# A minibinder for the ribonuclease P protein component

## The starting design

The target is the protein component of ribonuclease P from Gammaproteobacteria, part of the enzyme that trims the 5′ leader from precursor tRNA. The binder has 70 residues. All structures here are models, and whether a mutation strengthens, weakens or maintains binding is decided by computation, without measurement.

Target sequence: MSAQDFGFPDLYRLRTPADYKNVFTDPVKSTDKFFTVLAISSSLPHPRLGLAIAKKAIRKAVARNRIKRAVRESFRLQRQQIVNIDIVVLARGDAANADAHILRKSLERHWLKLVDRCDSCS

Starting binder: GSEEEKKKLKEFIEELKREAKKRGFKVEIEVYEDYVEITVEAKKGITDEEIFIMNMYLFGKTFEFLNKLQ

The two are predicted to dock like this:
């Protein structure tokens, strides 16, 4: 049995813009210099959060851990106001050098923007 | 039920990591109830666009799998 028999798409074929659509269906996007944040409507009564960090972009473990904590904390404080959304946060390199309060304000703006835009989608 | 679901999740995560490794990515994936962390290390020559695609693939598959466990 091949890996494709378990429902995994063939990764070696993710080479065109059409392949991006097969991974995520029409996400709502919000970007600043610290984060790219994607949201997809969900039927769940609570949000789910994914955080992606590329070591190429953020090389120091201390910086990666600081970013992880800022994202977790911001999500924890705001999750009761966020419903019916799956969220992915991609950390950009400039986040490595930003103060925690700057990161928190950036994330709060993103949460509010995404909730507003996803509500209009339903 | 809960222990069987944790075992299935662990096996799923290991399979995802093997798939990513074939494409030149070493990945760490940690899954909690409503929170998933993915850290990627890409081989030399892999572009930022390819890293983005890999991240979207990994999150998409992980959230899809978690839906099936609920």
């Amino acid at each position: 049995m091949s890996a494709q028999d378990f429902g995994f798409p063939d990764l070696y074929r993710l080479r065109t813009p059409a392949d991006y659509k097969n991974v995520f269906t029409d996400p709502v996007k919000s970007t600043d210099k610290f984060f790219t944040v994607l949201a997809i409507s969900s039927s769940l009564p609570h949000p789910r959060l994914g955080l992606a960090i590329a070591k190429k972009a953020i090389r120091k473990a201390v910086a990666r851990n600081r970013i992880k904590r800022a994202v977790r904390e911001s999500f924890r404080l705001q999750r009761q106001q966020i419903v019916n959304i799956d969220i992915v946060v991609l950390a950009r390199g400039d986040a490595a050098n930003a103060d925690a309060h700057i990161l928190r304000k950036s994330l709060e703006r993103h949460w509010l923007k995404l909730v507003d835009r996803c509500d209009s989608c339903s | 039920g809960s222990e069987e679901e944790k075992k299935k999740l662990k096996e799923f995560i290991e399979e995802l990591k093997r798939e990513a490794k074939k494409r030149g990515f070493k990945v760490e994936i940690e899954v909690y109830e409503d929170y998933v962390e993915i850290t990627v290390e890409a081989k030399k020559g892999i572009t930022d666009e390819e890293i983005f695609i890999m991240n979207m693939y990994l999150f998409g598959k992980t959230f899809e799998f978690l839906n099936k466990l609920q």

The binder's strand 2 extends the target's sheet. Binder V36, I38 and V40, with D34 in the preceding loop, make backbone hydrogen bonds to the target segment from L49 to K55. Binder helix 2 lies across the sheet, where F52, M56 and F59 cover a hydrophobic patch that includes target F24, L38, A52, V88 and L90. Further along, binder F63 meets target R48 and D86. Around the rim, binder D34, E37, E41 and D48 form salt bridges with target arginines and lysines.

Each step mutates the binder and is compared with the reference, the best design up to that point.

## Strand 2 and helix 2

Step 1, T39V/N67T/K68A, gives a better predicted binder and becomes the reference. On strand 2, V39 rests against target K55 as threonine did, and valine may suit both the strand and the lysine's aliphatic stem. On helix 2, T67 keeps the hydrogen bond to target R48, while binder position 68 has no persistent contact before or after. The binder moves somewhat, and its V40 leaves target A54. These contacts do not reveal which mutation helps.

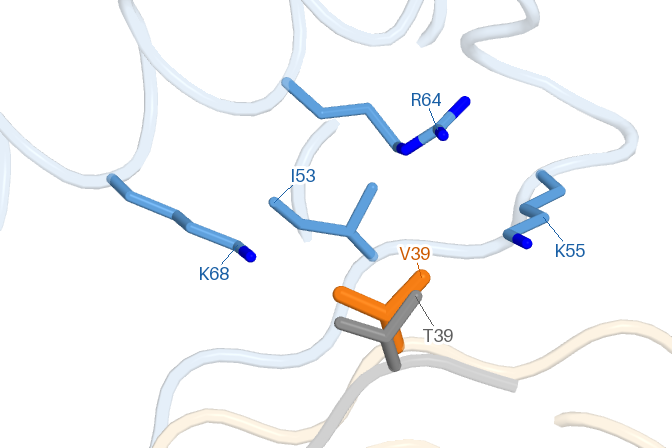
T39V near target I53, K55, R64 and K68, with the old side chain in gray, the new one in orange and target residues in blue. The close-ups each come from a single predicted structure, whose polar contacts are dashed; a bond that most other predictions lack is treated as absent in the text.

Step 2 tries V40E/I51L/G60R, which is predicted to be severely damaging. The complex cannot be modelled reliably, so the new contacts are unknown. In the reference, binder V40 pairs through its backbone with target I53 and K55, I51 grazes target A54 and K56, and G60 has no stable partner. A charge at the strand pairing or a long arginine on helix 2 could each be responsible.

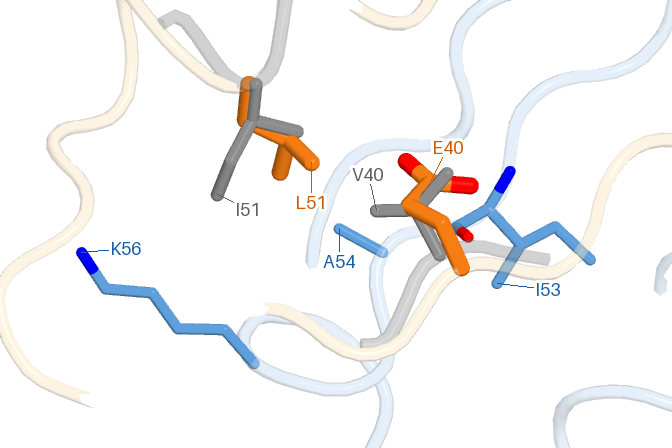
V40E and I51L, with the variant superposed on the earlier design's pose, near target I53, A54 and K56.

In step 3, E41I/E50G/G60H yields a much poorer predicted binder. I41 still touches target K55 but cannot form the glutamate's salt bridge. G50 makes no contact, and glycine tends to destabilize a helix. H60 reaches target L11, Y12 and Y20 and hydrogen-bonds to Y20, but the binder is displaced and its F63 loses a backbone hydrogen bond to target R48. The added contacts apparently do not offset the losses.

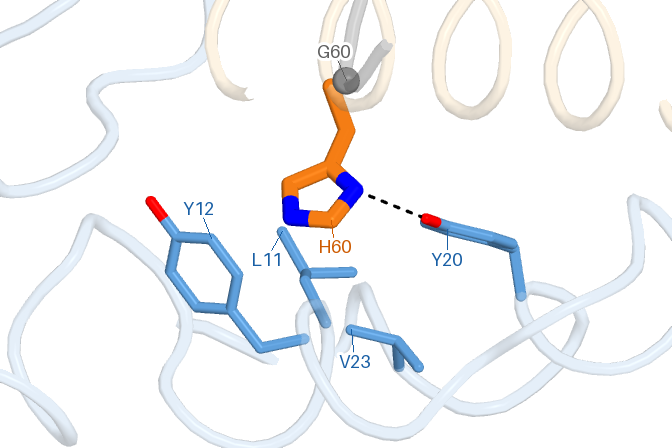
G60H with target L11, Y12, Y20 and V23.

Step 4, Y57W alone, is predicted to be advantageous and is carried forward. The tyrosine on helix 2 lies against target L14, and tryptophan keeps that contact while also reaching target Y20. Its larger ring probably covers more of this nonpolar surface.

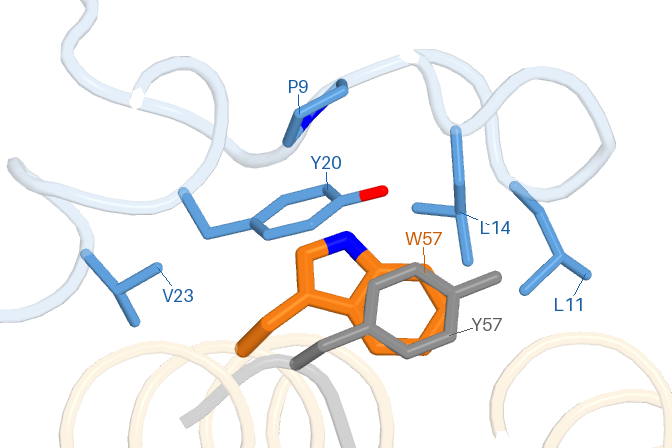
Y57W with target P9, L11, L14, Y20 and V23.

## Polar contacts around the rim

Step 5 introduces E28G, and the result is a poorer predicted binder. In the reference, this strand 1 glutamate forms a salt bridge with target K55, which glycine cannot do. The binder also repositions, bringing its R23 onto target L11 and taking its F63 off target L49. Both the missing charge and glycine's low strand propensity are plausible causes.

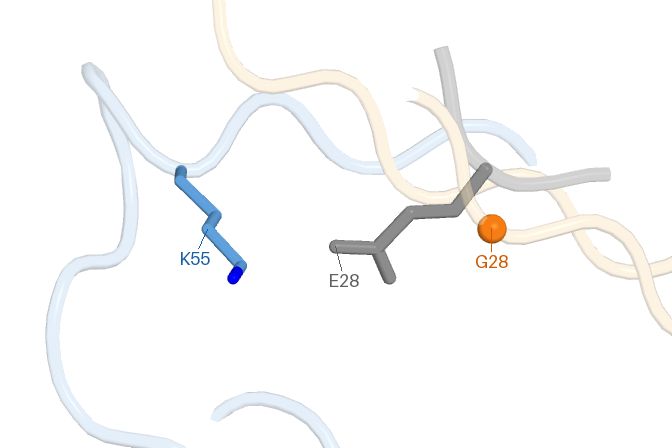
E28G beside target K55.

Step 6, K61E/T67V, is predicted to be highly damaging. Binder K61 only brushes target L11, and E61 has no lasting contact. V67 is about the size of threonine but lacks its hydroxyl, and it trades the hydrogen bond to target R48 for contact with target L44. The binder shifts, and a salt bridge gained between its E37 and target K68 does not rescue it. The lost hydrogen bond is a likely cost, though the charge reversal may contribute.

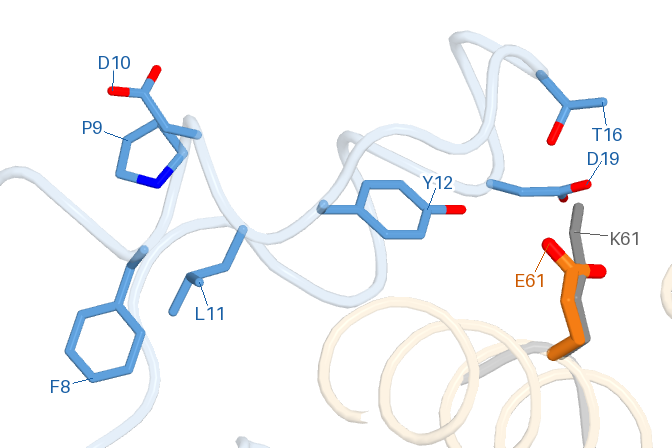
K61E with target F8, P9, D10, L11, Y12, T16 and D19.

D34H, in step 7, is predicted to be tolerated, and the reference stays as it is. The loop aspartate touches target R48 and forms a salt bridge with target R79. Histidine gives these up and leans on target H46, while the backbone pairing with target L49 survives. This suggests that the salt bridge is dispensable, or that the new contact makes up for it.

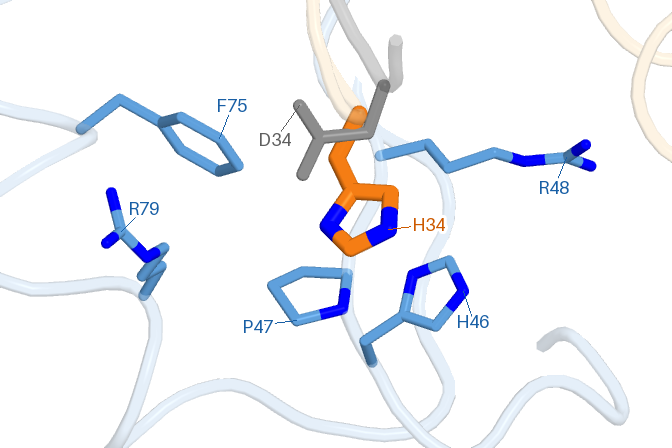
D34H with target H46, P47, R48, F75 and R79.

## Helix 2, helix 1 and the sheet

Step 8 makes the single mutation F63L and produces a far poorer predicted binder. The phenylalanine sits against target R48, L49 and D86. Leucine retains R48, including the backbone hydrogen bond, and D86, but touches target Y12 in place of L49. The effect spreads along helix 2: binder F59 loses target L51 and A52, and W57 moves from target L14 to R15 and P17. Binder V40 regains target A54. The flat aromatic ring seems to seat the helix in a way that leucine's hydrophobicity alone cannot.

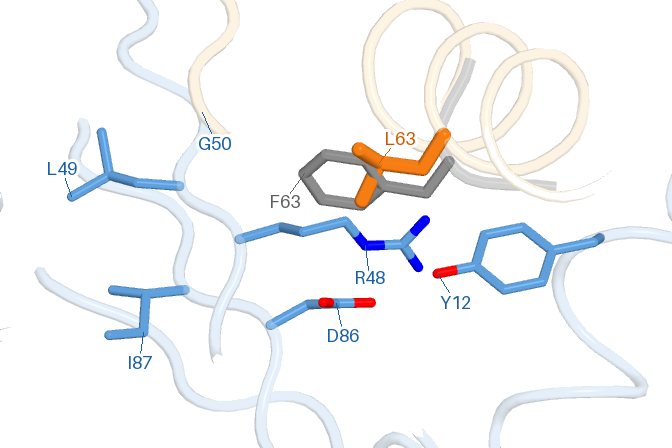
F63L with target Y12, R48, L49, G50, D86 and I87.

In step 9, R23P/Y32E/G60V is predicted to be very damaging. P23 loses the arginine's contact with target L14 and may distort helix 1. On strand 1, E32 turns a glancing contact with target R72 into a salt bridge, but binder E37 switches its own bridge from R72 to target K68. V60 presses on target F24, where glycine only skimmed target V23. The binder slides, with W57 leaving target L14 and F63 leaving target L49. All the tested replacements of G60 occur in much poorer predicted binders, which hints at limited room, although none is tested alone.

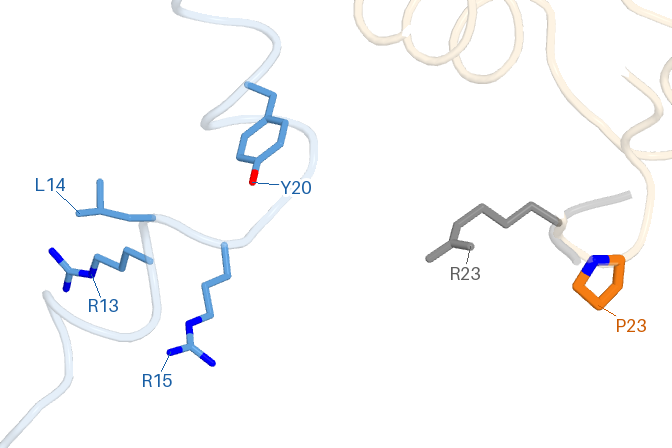
R23P with target R13, L14, R15 and Y20.

Step 10, Y35R/E37R/V40I, is a poorer predicted binder. In the reference, binder Y35 lies against target L49, L51 and R72, E37 meets target K68 and R72, and V40 pairs with the target strand. The variant docks in another arrangement, in which none of these positions holds a contact. Arginines facing an already positive surface probably repel it. The effect of I40 cannot be separated from theirs.

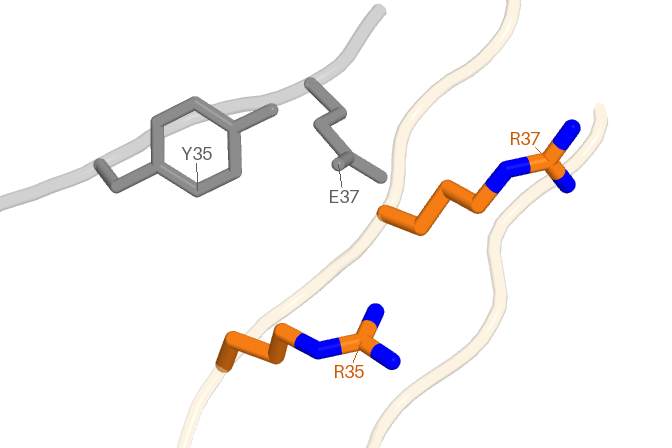
Y35R and E37R, with the earlier binder superposed on the variant's pose and no target residue near enough to draw.

Step 11 combines E37F/F63P and is predicted to be severely damaging, with no trustworthy model of the complex. F37 removes the charge that paired with target R72. P63 removes the ring that lay against target R48, L49 and D86, and proline is likely to disrupt helix 2. Either could account for the result.

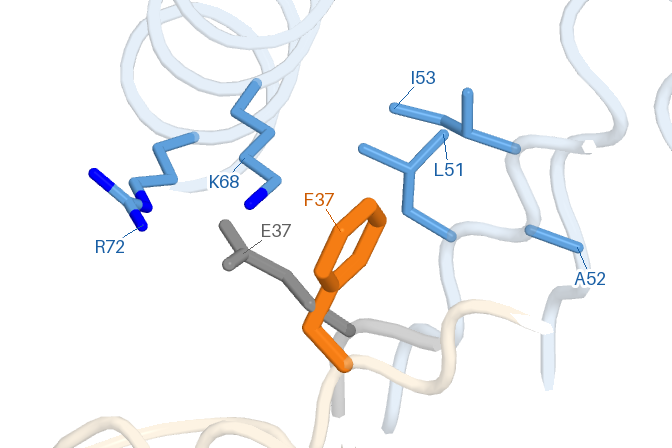
E37F, with the variant superposed on the earlier design's pose, near target L51, A52, I53, K68 and R72.

With F63H/E64A, step 12 gives a much poorer predicted binder. H63 abandons target R48, L49 and D86 for target L44, while binder position 64 has no regular partner in either form. The binder moves enough to break its D34 pairing with target L49 and its E28 and V39 contacts with target K55. Taken with F63L, this suggests that position 63 needs a ring that is both large and nonpolar, though E64A may play a part.

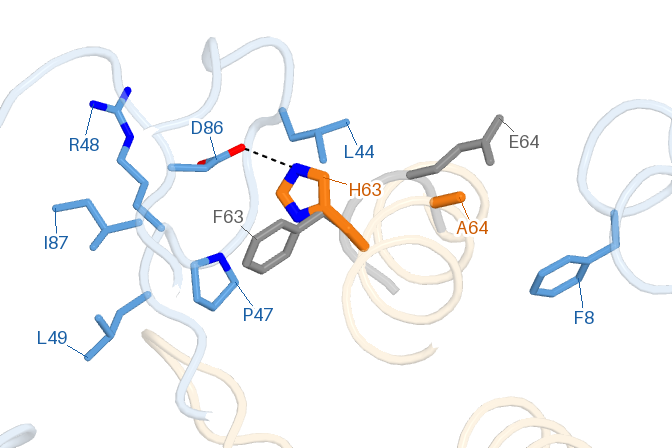
F63H and E64A with target F8, L44, P47, R48, L49, D86 and I87.

## Around target A52 and A54

Step 13, V40I/N55I, is predicted to be advantageous and becomes the reference. I40 preserves the backbone bonds to target I53 and K55, and its slightly longer side chain reaches target A54. On helix 2, I55 keeps the asparagine's contact with target A52 and adds target L90. Both plausibly fill space over the hydrophobic sheet, and I55 also removes a polar amide from it. Their separate shares are unknown.

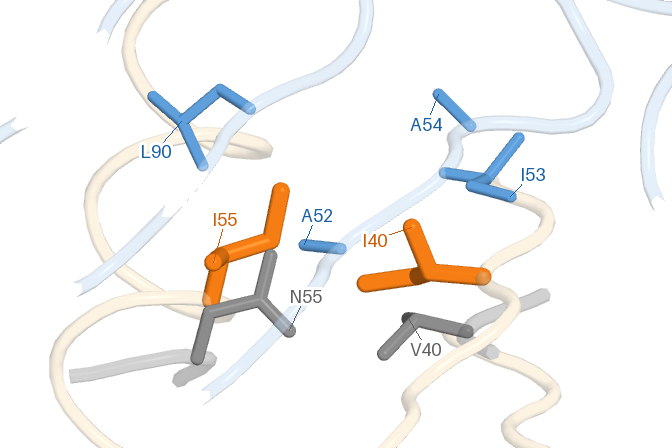
V40I and N55I with target A52, I53, A54 and L90.

In step 14, I40W/E64S is predicted to be tolerated and is not kept. W40 maintains the strand pairing and touches target I53 as well as A54. S64 meets target Y12, whereas glutamate was marginally near target L11. As the binder adjusts, its F52, M54 and W57 find new contacts, but D48 loses its salt bridge to target K56, F52 leaves target L90 and M56 leaves target L38. Gains and losses appear to balance. Position 40 can accept bulk, so size alone is unlikely to explain the result with V40E.

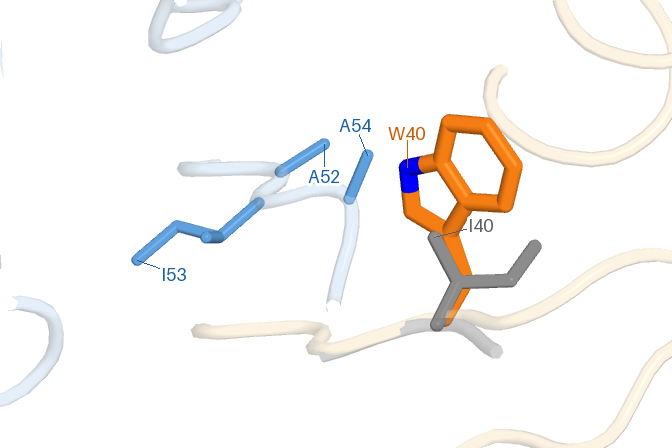
I40W with target A52, I53 and A54.

## Helix 1 and the loop before strand 2

Step 15, E5D/E15A/D34H, leaves predicted binding about the same, so the reference stands. On helix 1, position 5 stays clear of the target and A15 comes only lightly against target F8. H34 again gives up the salt bridge to target R79, while touching target H46 and R48 and keeping its backbone pairing. Binder M56 loses target L38 and F63 loses target D86, with no evident net cost.

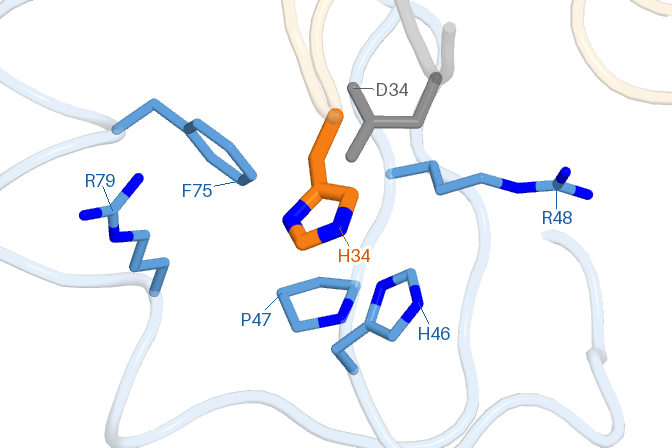
D34H in step 15, with target H46, P47, R48, F75 and R79.

F12L/D34H/K61Q, in step 16, is also predicted to be tolerated and is not adopted. L12 drops a faint contact with target L11, and Q61 sits more loosely against target Y20 than lysine does. H34 retains only the backbone pairing with target L49. Binder Y35 gains target V71 and F63 gains target G50, while M56 loses target L38. The mutated side chains seem peripheral to the interface.

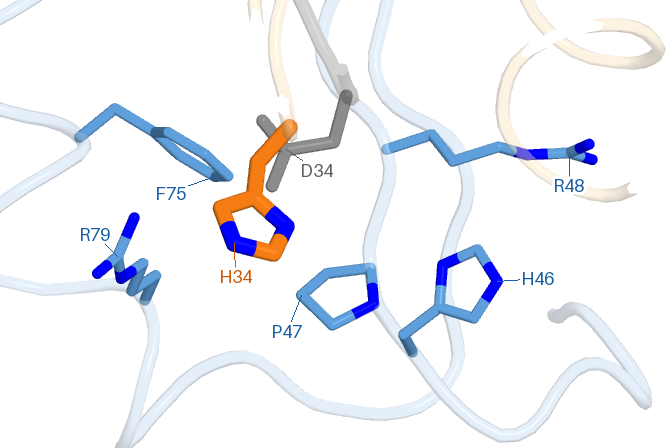
D34H in step 16, with target H46, P47, R48, F75 and R79.

## The final design

The best design is the reference from step 13, carrying T39V/V40I/N55I/Y57W/N67T/K68A. It is a far better predicted binder than the start, and its interface is modelled with confidence.

Final binder: GSEEEKKKLKEFIEELKREAKKRGFKVEIEVYEDYVEIVIEAKKGITDEEIFIMIMWLFGKTFEFLTALQ

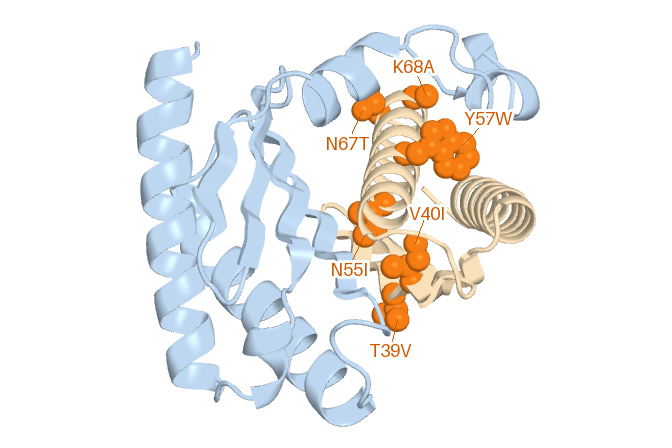
The whole final complex, with the target in pale blue, the binder in pale orange and side chains that differ from the start as orange spheres.

## What the target wants

The predictions favor a binder that pairs its backbone, from positions 34 to 40, with target L49 to K55 and lays a hydrophobic helix face over the adjoining sheet. Binder F52, I55, M56 and F59 form that face, although only position 55 is varied. Position 40 does well with isoleucine and accepts tryptophan. Phenylalanine at 63 has the clearest support, since even leucine is predicted to be very damaging. Tryptophan is favored over tyrosine at 57, though its contacts do not persist in the final model.

At the rim, the models favor acidic side chains facing the target's positive charges: binder E28 by target K55 and, on evidence from combined mutations, E41 by K55 and E37 by R72. Binder Y35 against target L49, L51 and R72, and a hydrogen-bonding side chain at 67 for target R48, also appear worth keeping. Position 34 accepts aspartate or histidine.

The predictions argue against arginines at 35 and 37, glutamate at 40, proline within the helices and replacement of G60, though each is seen only alongside other mutations. A new contact is a poor trade when it comes with disturbed strand pairing or unseats F63.